The starting design was an antibody Fv, a heavy and a light variable domain, and it had no well-defined way of sitting on its target, a LytTR family transcriptional regulator from Fibrella rubiginis. Every structure and every verdict on binding here came from computation, not from experiment.

The target sequence: MPKQGQQQLAVSELVYLRSEGNYTWLFWTNGQQTLLPRTLKYVEAKLPANAFVRLHRHHTVNSSHVVGVCQKVTGLVVRLSNGQSLVVARRRRSQILKQFQSLYERLENRP

The starting design: VH: QVQLQQSGPELVRPGVSVKISCKGSGYTFTDYHIHWVKQSHAESLEWIGVIETDDGETNYNQKFKDKATMTVDISSSTAYLELARLTSEDSAIYYCAREDPDETLIDYWGQGTLVTVSS VL: DIVMTQTPKFLLVSAGDKVTITCKASQSLIKWITWYQQKPGQSPKLLIYYTSRRHTGVPDRFTGSGYGTDFTFTISTVQAEDLAVYFCQQDLGRTMTFGGGTKVEIK

Here is the predicted structure of the unmutated complex.
């Protein structure tokens, strides 16, 4: 049940979460960022089941905001609706590829 | 405050190996990947590979797979590059650089280590 | 490997001039291109990533644009401290690759 500013924002507007020590950053579709004094695990427990997926020990994304999955030199990355790209932990790469296989982007020359 | 401090210059003979160190400070070492890059001259940057500092997983440029070995020592926050069986073609400046996982981006470079291979 | 063709190789300009550097990739990068500055005797420094995003502390005279295979880096009003070699870089292929560099000198 995340909140933003003077109005409660719907969870659908939450793009991704990033841990920072014992704190969690929330990144919203409107470009705003909220810092909570709670761990990523704690915040994840408050979110709807199956709407968010953990990519990395520091990152959890809203599945509805994943717009692409791309193989880069540094491994697999998830591209988000807000223009951000986030790395997928090695042990989670096959899971993420299966979950988002329809969004897989080949390295090709495209205009 | 972020620092990647590399070991000093190496002057070595052909056929010898050298091991370069890169100590990270001012940040959580295991939260970032470490890349190694060779600069043979002012306009020649070549990627050697990347090592994930939390588990030691590596990805090498195939050109360097038989030349370079990347390792980490988490307890000392130090990454290492070992270069084997050196020839004059290995003379270069070698950089470590850290990758920001939030942006999949190299955001800071060490000062470089000059390796000179002389007969 | 993705080949990064960077032009020009050399620019001699006056302070206050506009500098434009072009990087062409042999395959589409979409928007995943990075630009570095390397001053004499120093290591590379991140300037611009994801085509047009400035890294923290980078002056606004440094800009980038492009999409796909064609990218441009610009210094709107070059200053004496901008003397450096500039590199583009990609990391979408199997191997991270760099452009050949552009040396910028100030008269």
């Amino acid at each position: 049940m995340p909140k933003q500013g003077q109005q409660q924002l719907a969870v659908s507007e939450l793009v991704y979460l990033r841990s920072e020590g014992n704190y969690t950053w929330l990144f919203w579709t409107n470009g705003q960022q909220t810092l909570l004094p709670r761990t990523l695990k704690y915040v994840e427990a408050k979110l709807p089941a199956n709407a968010f997926v953990r990519l990395h020990r520091h990152h959890t994304v809203n599945s509805s905001h994943v717009v692409g999955v791309c193989q880069k030199v540094t491994g697999l990355v998830v591209r988000l609706s807000n223009g951000q790209s986030l790395v997928v932990a090695r042990r989670r790469r096959s899971q993420i590829l299966k979950q988002f296989q329809s969004l897989y982007e080949r390295l090709e020359n495209r205009p | 405050q972020v620092q990647l401090q590399q070991s000093g210059p190496e002057l070595v003979r052909p056929g010898v190996s050298v091991k370069i160190s890169c100590k990270g400070s001012g940040y959580t070492f295991t939260d970032y990947h470490i890349h190694w890059v060779k600069q043979s001259h002012a306009e020649s940057l070549e990627w050697i590979g990347v090592i994930e500092t939390d588990d030691g997983e590596t990805n090498y440029n195939q050109k360097f797979k038989d030349k370079a070995t990347m390792t980490v020592d988490i307890s000392s926050s130090t990454a290492y590059l070992e270069l084997a069986r050196l020839t004059s073609e290995d003379s270069a400046i070698y950089y470590c650089a850290r990758e920001d996982p939030d942006e999949t981006l190299i955001d800071y470079w060490g000062q470089g280590t000059l390796v000179t291979v002389s007969s | 490997d993705i080949v990064m063709t960077q032009t020009p190789k050399f620019l001699l300009v006056s302070a206050g001039d506009k500098v434009t550097i072009t990087c062409k990739a042999s395959q589409s990068l979409i928007k995943w291109i990075t630009w570095y500055q390397q001053k004499p005797g120093q290591s590379p420094k991140l300037l611009i990533y994801y085509t047009s995003r400035r890294h923290t502390g980078v002056p606004d005279r440094f800009t980038g644009s492009g999409y796909g295979t064609d990218f441009t880096f610009t210094i709107s009003t070059v200053q004496a401290e901008d003397l450096a070699v500039y590199f583009c870089q990609q990391d979408l292929g199997r191997t991270m690759t760099f452009g050949g560099g552009t040396k910028v000198e100030i008269k």

Residues are numbered sequentially along each chain, not by an antibody convention. Each new design was made from the best one so far, which we will call the template.

## Design 1: heavy 54 and 55

We begin in CDR-H2, where heavy p.Asp54Phe and p.Asp55Thr removed neighboring negative charges. With the template's placement uncertain, neither aspartate had a known partner.

Predicted affinity was about the same. An aromatic ring and a small hydroxyl side chain left the antibody just as unsettled, and neither was kept.

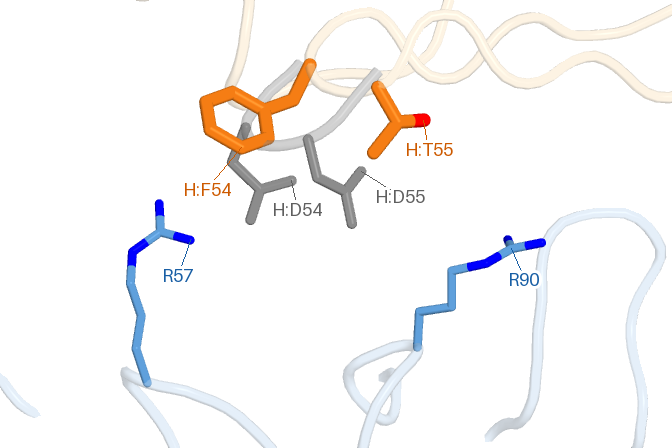
Heavy p.Asp54Phe and p.Asp55Thr with target Arg57 and Arg90, showing old side chains in gray, new ones in orange and target residues in blue. In every panel, a dashed line is a polar contact in that particular model; some don't hold up in repeat predictions, and the text doesn't count them.

## Design 2: light 28 and 95

Light p.Ser28Thr added a methyl group in CDR-L1, while light p.Thr95Ser removed one in CDR-L3. Neither original residue had reliable contacts.

The pair was computed to be roughly neutral, and the template stayed. Light Thr28 found no consistent partner and light Ser95 only grazed target Val73, so these conservative changes probably had little to act on.

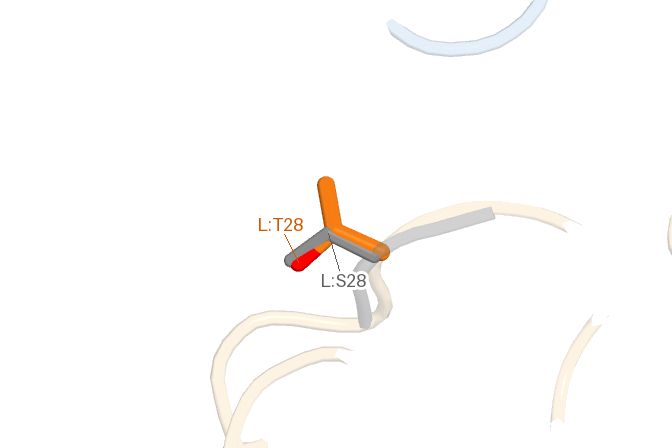
Light p.Ser28Thr, with the old binder laid onto the new pose and no target residue close enough to draw.

## Design 3: heavy 104 and light 91

Next, heavy p.Thr104Ser trimmed CDR-H3, and light p.Asp91Lys reversed a charge in CDR-L3. What the old residues touched was uncertain.

By the model, this design was less likely to bind. It had no dependable placement either, so contacts could not explain the loss.

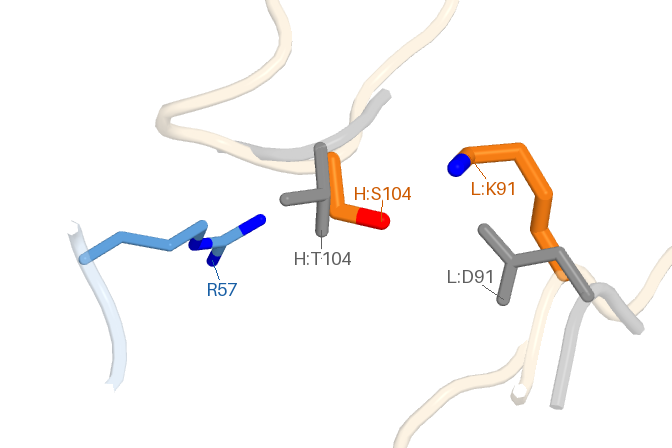
Heavy p.Thr104Ser and light p.Asp91Lys with target Arg57, the old binder laid onto the new pose.

## Design 4: heavy 54 and light 50

Heavy p.Asp54Val replaced an acid with a branched hydrophobic group, and light p.Tyr50His put a smaller ring in CDR-L2. Neither position had an established partner.

Predicted affinity hardly moved, and the changes were set aside. Neither new side chain stayed in touch with the target, which may be why.

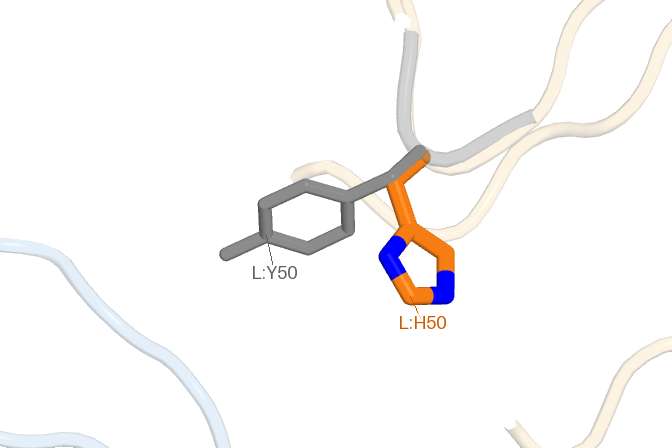
Light p.Tyr50His, with the old binder superimposed on the new pose and no target residue within drawing range.

## Design 5: heavy 52 and 104

Heavy p.Glu52Gln neutralized a CDR-H2 acid, and heavy p.Thr104Ser appeared again. The old contacts were still undefined.

The model found this design about as likely to bind as the template, which remained. Heavy Gln52 brushed target Arg93, and heavy Ser104 made a backbone hydrogen bond to target Lys72. Since the serine was tolerated here, suspicion for the loss in design 3 shifted toward light Lys91.

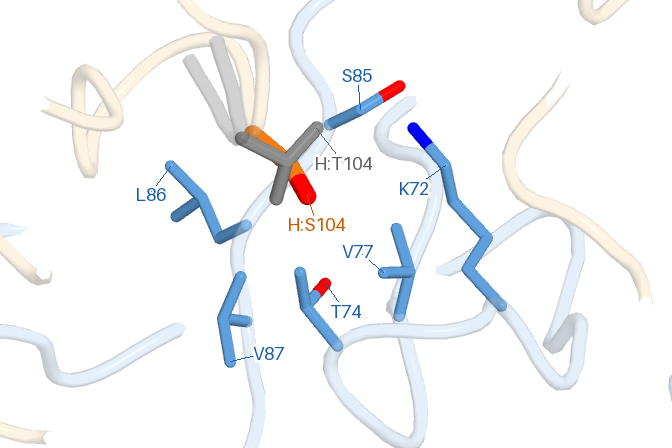
Heavy p.Thr104Ser among target Lys72, Thr74, Val77, Ser85 and Val87.

## Design 6: heavy 102 and 103

Within CDR-H3, heavy p.Asp102Val and p.Glu103Ser removed adjacent acids whose partners were unknown.

The computed effect was about neutral, and nothing was carried forward. Making the loop less negative in this way did not settle the antibody onto a site.

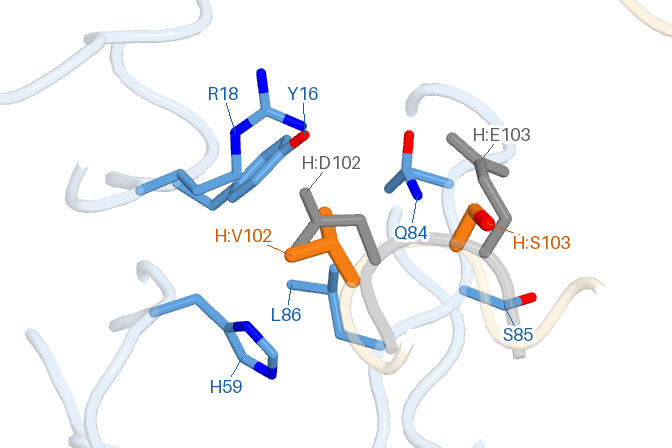
Heavy p.Asp102Val and p.Glu103Ser near target Arg18, His59, Gln84, Ser85 and Leu86.

## Design 7: light 53 and 91

Light p.Arg53Trp exchanged a positive charge in CDR-L2 for a large ring, while light p.Asp91Glu lengthened an acid by one carbon. Neither old residue could be assigned contacts.

Predicted affinity was lower. The placement remained doubtful, leaving no structural explanation and no way to separate the changes.

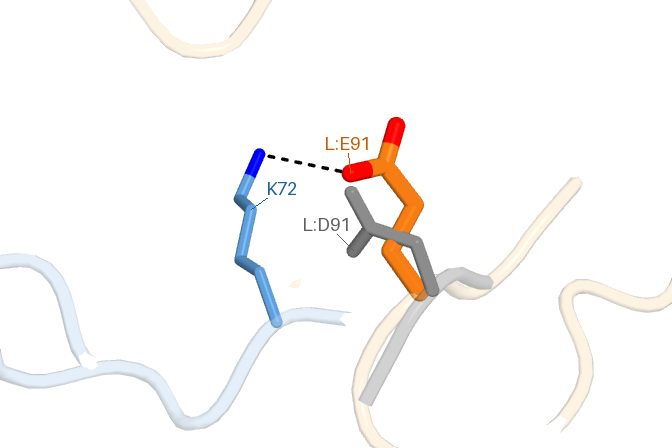
Light p.Asp91Glu with target Lys72, the old binder laid onto the new pose.

## Design 8: heavy 102 and light 53

Here heavy p.Asp102Glu extended a CDR-H3 acid, and light p.Arg53Tyr introduced a different aromatic residue. Again, the original partners were unclear.

Predicted affinity was essentially unchanged, so the template stayed. No clear pose emerged, but light Arg53 was apparently replaceable at this stage.

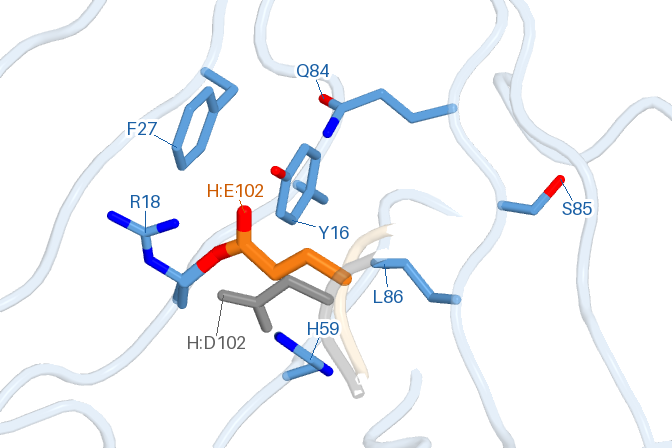
Heavy p.Asp102Glu near target Tyr16, Arg18, His59 and Leu86.

## Design 9: light 28 and 91

Light p.Ser28Gly removed a small side chain, and light p.Asp91Phe put a hydrophobic ring in place of an acid. The template offered no trustworthy contacts for either.

This combination was computed to be unfavorable. With the complex still poorly defined, either a looser CDR-L1 or the lost aspartate could have been responsible.

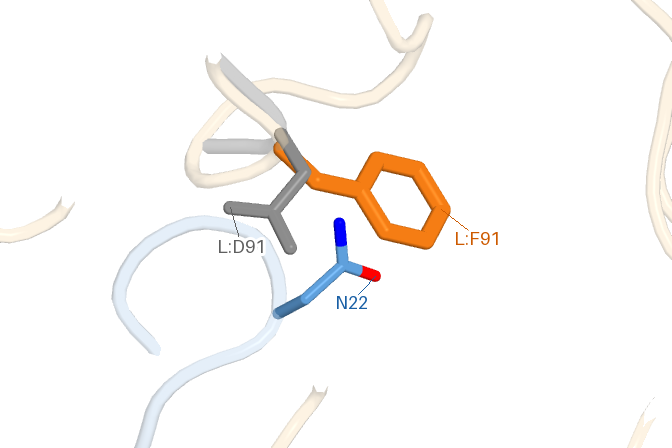
Light p.Asp91Phe with target Asn22, the old binder superimposed on the new pose.

## Design 10: heavy 30 and light 91

Heavy p.Thr30Ser, in CDR-H1, came with light p.Asp91Val. Neither replaced a residue with known contacts.

The design was less likely to bind, by the model, and its pose stayed unresolved. Lysine, glutamate, phenylalanine and valine at light 91 had now all accompanied losses. None was tested alone, but the pattern suggested that both the charge and the short reach of aspartate mattered.

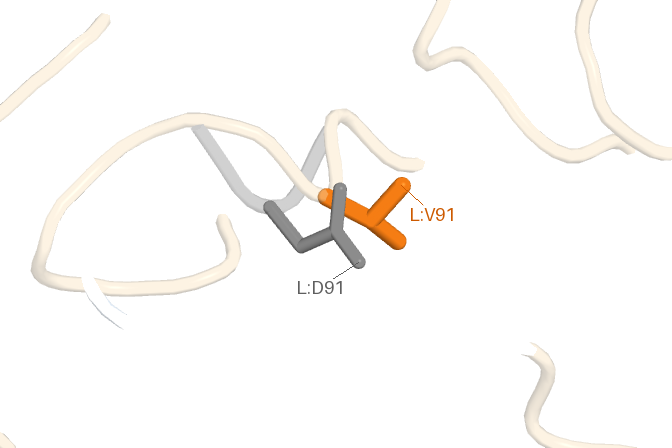
Light p.Asp91Val, with the old binder laid onto the new pose and no target residue near enough to show.

## Design 11: heavy 33 and 101

Heavy p.His33Phe made a CDR-H1 ring nonpolar, and heavy p.Pro101Met replaced a rigid CDR-H3 residue with a flexible one. Neither old residue had a definite place on the target.

Predicted affinity was far higher, and this became the template. Heavy Phe33 rested against target Thr74 and Val87. Heavy Met101 also lay against Val87, and their backbones formed a hydrogen bond.

Why might that have helped? Target Val87 sat in a strand, offering both a hydrophobic side chain and backbone to pair with. Proline lacks an amide hydrogen and restricts loop shape, so methionine may have permitted the pairing while phenylalanine helped bury the valine. The credit belonged to the pair.

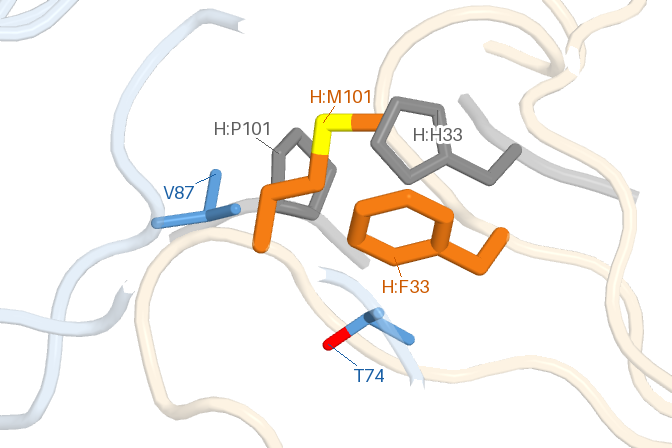
Heavy p.Pro101Met and p.His33Phe with target Thr74 and Val87.

## Design 12: heavy 54 and 99

Heavy p.Asp54Glu lengthened an acid that formed a salt bridge with target Arg57. Heavy p.Glu99Asp shortened one in CDR-H3 that hydrogen-bonded to target Thr74.

Together they were computed to be favorable, and both entered the template. Heavy Glu54 kept the salt bridge, whereas heavy Asp99 scarcely reached Thr74, and heavy Val50 lost its packing there. The longer acid may have met the target's loop arginine more comfortably, but the contacts did not explain the gain.

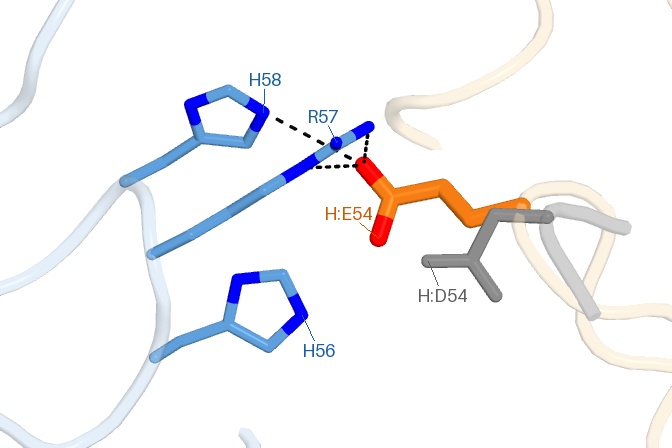
Heavy p.Asp54Glu beside target His56, Arg57 and His58.

## Design 13: heavy 33 and 101

Heavy p.Phe33His and p.Met101Pro restored the starting residues. The phenylalanine had covered target Thr74 and Val87, and the methionine had engaged Val87 through both packing and backbone pairing.

By the model, binding became far less likely, and the template was retained. Heavy His33 merely skimmed target Arg90 and Arg93, while heavy Pro101 leaned on Arg90, in a helix. Heavy Thr104 now met Val87, but heavy Glu57 lost its packing on target Arg90, heavy Asp102 left target Leu86, and light Arg53 lost its bond to the target Gly83 backbone. Such scattered effects suggested that the phenylalanine and methionine together positioned the whole interface.

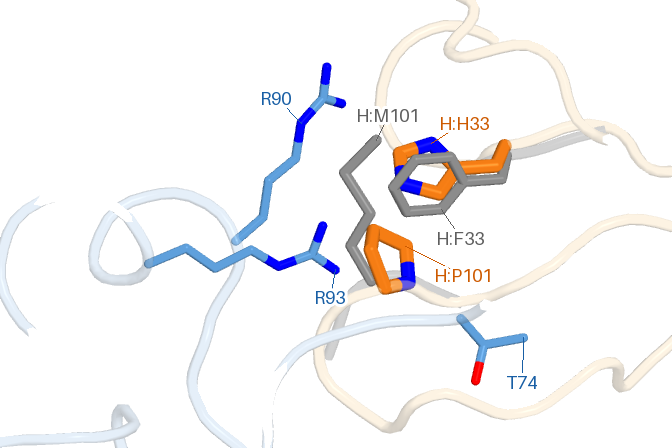
Heavy p.Met101Pro and p.Phe33His with target Thr74, Arg90 and Arg93, the old binder laid onto the new pose.

## Design 14: heavy 102 and light 30

Heavy p.Asp102Tyr was paired with light p.Ile30Asn in CDR-L1. The aspartate had made a salt bridge with target Arg18, hydrogen-bonded to His59 and touched Leu86. The isoleucine had rested on target Glu105.

Predicted affinity was higher, and both changes were carried forward. Heavy Tyr102 lay against target Arg18 and His59 and made a backbone hydrogen bond to Gln84, while light Asn30 only brushed Glu105. An aromatic face suits the flat groups of arginine and histidine, which may have repaid the lost salt bridge. Removing a hydrophobic side chain from beside a glutamate could also have helped.

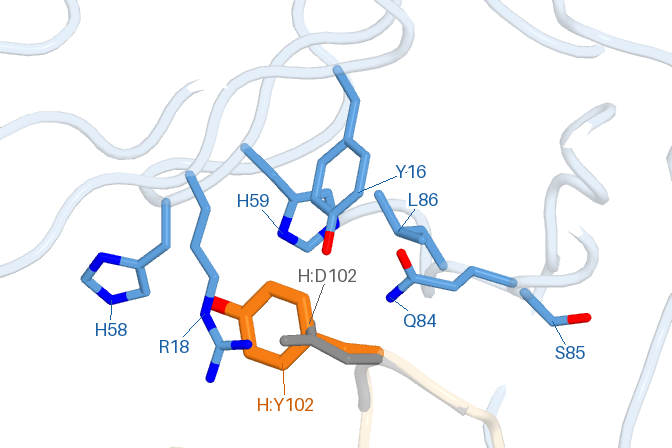
Heavy p.Asp102Tyr among target Arg18, His59, Gln84 and Leu86.

## Design 15: heavy 103 and 104

Heavy p.Glu103Ile and p.Thr104Ser altered the next stretch of CDR-H3. The glutamate had paired backbones with target Ser85. The threonine had hydrogen-bonded to target Lys72 through backbone and side chain, nestling against Lys72, Val77 and Ser85.

The changes were computed to be unfavorable and were dropped. Heavy Ile103 touched target Gln84 without pairing to Ser85, and heavy Ser104 kept only a hydrogen bond to Lys72. Heavy Asp31, Glu54 and Met101 lost their bonds to target Arg18, His58 and Val87, respectively. New packing, of heavy Val50 on target Thr74 and light Trp32 on target Ser85, evidently did not compensate.

Serine had been tolerated in design 5, so either the isoleucine disturbed the loop or threonine's methyl group perhaps mattered only once the loop was seated.

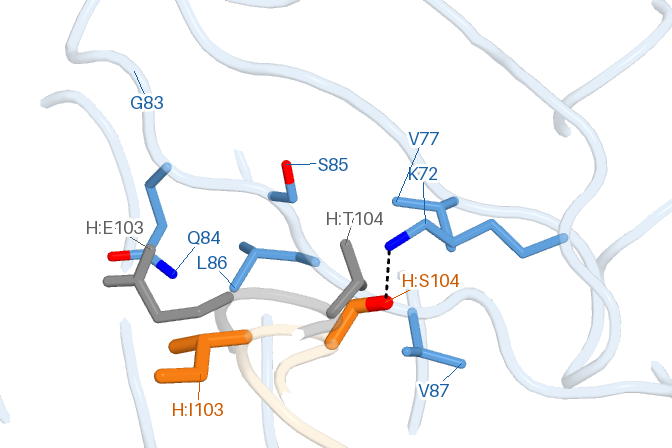
Heavy p.Thr104Ser and p.Glu103Ile with target Lys72, Val77, Gln84, Ser85 and Val87.

## Design 16: heavy 54 and light 94

Heavy p.Glu54Gln and light p.Arg94Leu each removed a charge. The glutamate had lain along target Arg57, forming a salt bridge with it and a hydrogen bond to His58. The CDR-L3 arginine had only grazed target Val73.

Predicted affinity was lower, so the template stood. Heavy Gln54 managed just a hydrogen bond to Arg57, and light Leu94 remained marginal at Val73. Light Trp32 gained contact with target Ser85, but heavy Asp31, Met101 and Tyr102 lost their bonds to target Arg18, Val87 and Gln84, respectively.

The missing acid seemed the likelier cause, though it was not isolated. Removing that charge had made little difference in designs 1 and 4, perhaps because there was no settled interface to disrupt.

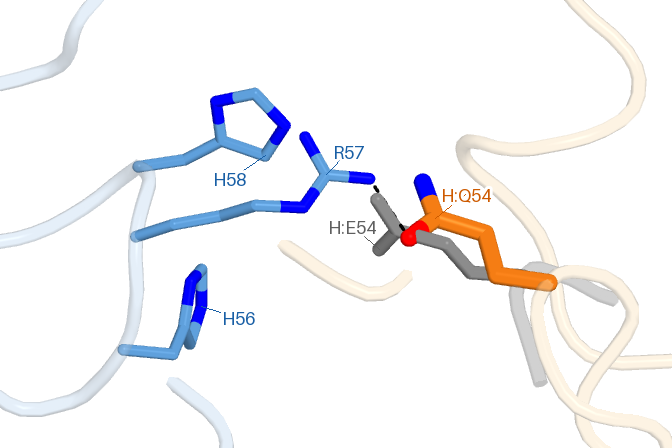
Heavy p.Glu54Gln beside target His56, Arg57 and His58.

## What the predictions favored

The best overall was design 14, with a confidently modelled interface and far higher predicted affinity than the start. It carried heavy p.His33Phe, p.Asp54Glu, p.Glu99Asp, p.Pro101Met and p.Asp102Tyr, plus light p.Ile30Asn.

Its sequence: VH: QVQLQQSGPELVRPGVSVKISCKGSGYTFTDYFIHWVKQSHAESLEWIGVIETEDGETNYNQKFKDKATMTVDISSSTAYLELARLTSEDSAIYYCARDDMYETLIDYWGQGTLVTVSS VL: DIVMTQTPKFLLVSAGDKVTITCKASQSLNKWITWYQQKPGQSPKLLIYYTSRRHTGVPDRFTGSGYGTDFTFTISTVQAEDLAVYFCQQDLGRTMTFGGGTKVEIK

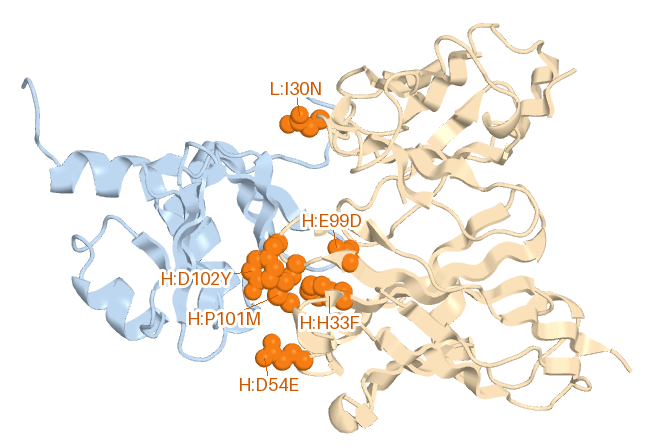
The whole final complex, with the target pale blue, the binder pale orange and side chains that differ from the start as orange spheres.

So what did this target want? Above all, the predictions favored hydrophobic cover for target Val87, from an aromatic residue at heavy 33 together with a flexible one at heavy 101. CDR-H3 then paired backbones with the target strand at Ser85 and Val87, with tyrosine at heavy 102 against target Arg18 and His59, and threonine at heavy 104 against target Lys72 and Val77.

Around that center, they favored acids facing the target's basic residues: heavy Asp31 at Arg18, heavy Glu54 at Arg57, heavy Glu57 at Arg90 and light Asp91 at Lys72. That last salt bridge offered a plausible reason for the sensitivity of light 91. Light Trp32 and Tyr50 added aromatic packing on target Arg79, and light Gly93 paired with the backbone of target Gln71 and Val73, though their individual worth was untested.

The predictions argued against restoring histidine and proline at heavy 33 and 101, replacing light Asp91 even with glutamate, neutralizing heavy 54 in the seated interface, or disturbing heavy 103 and 104. Each of those warnings rested on changes made in pairs, and whether any of these antibodies really binds remained unknown.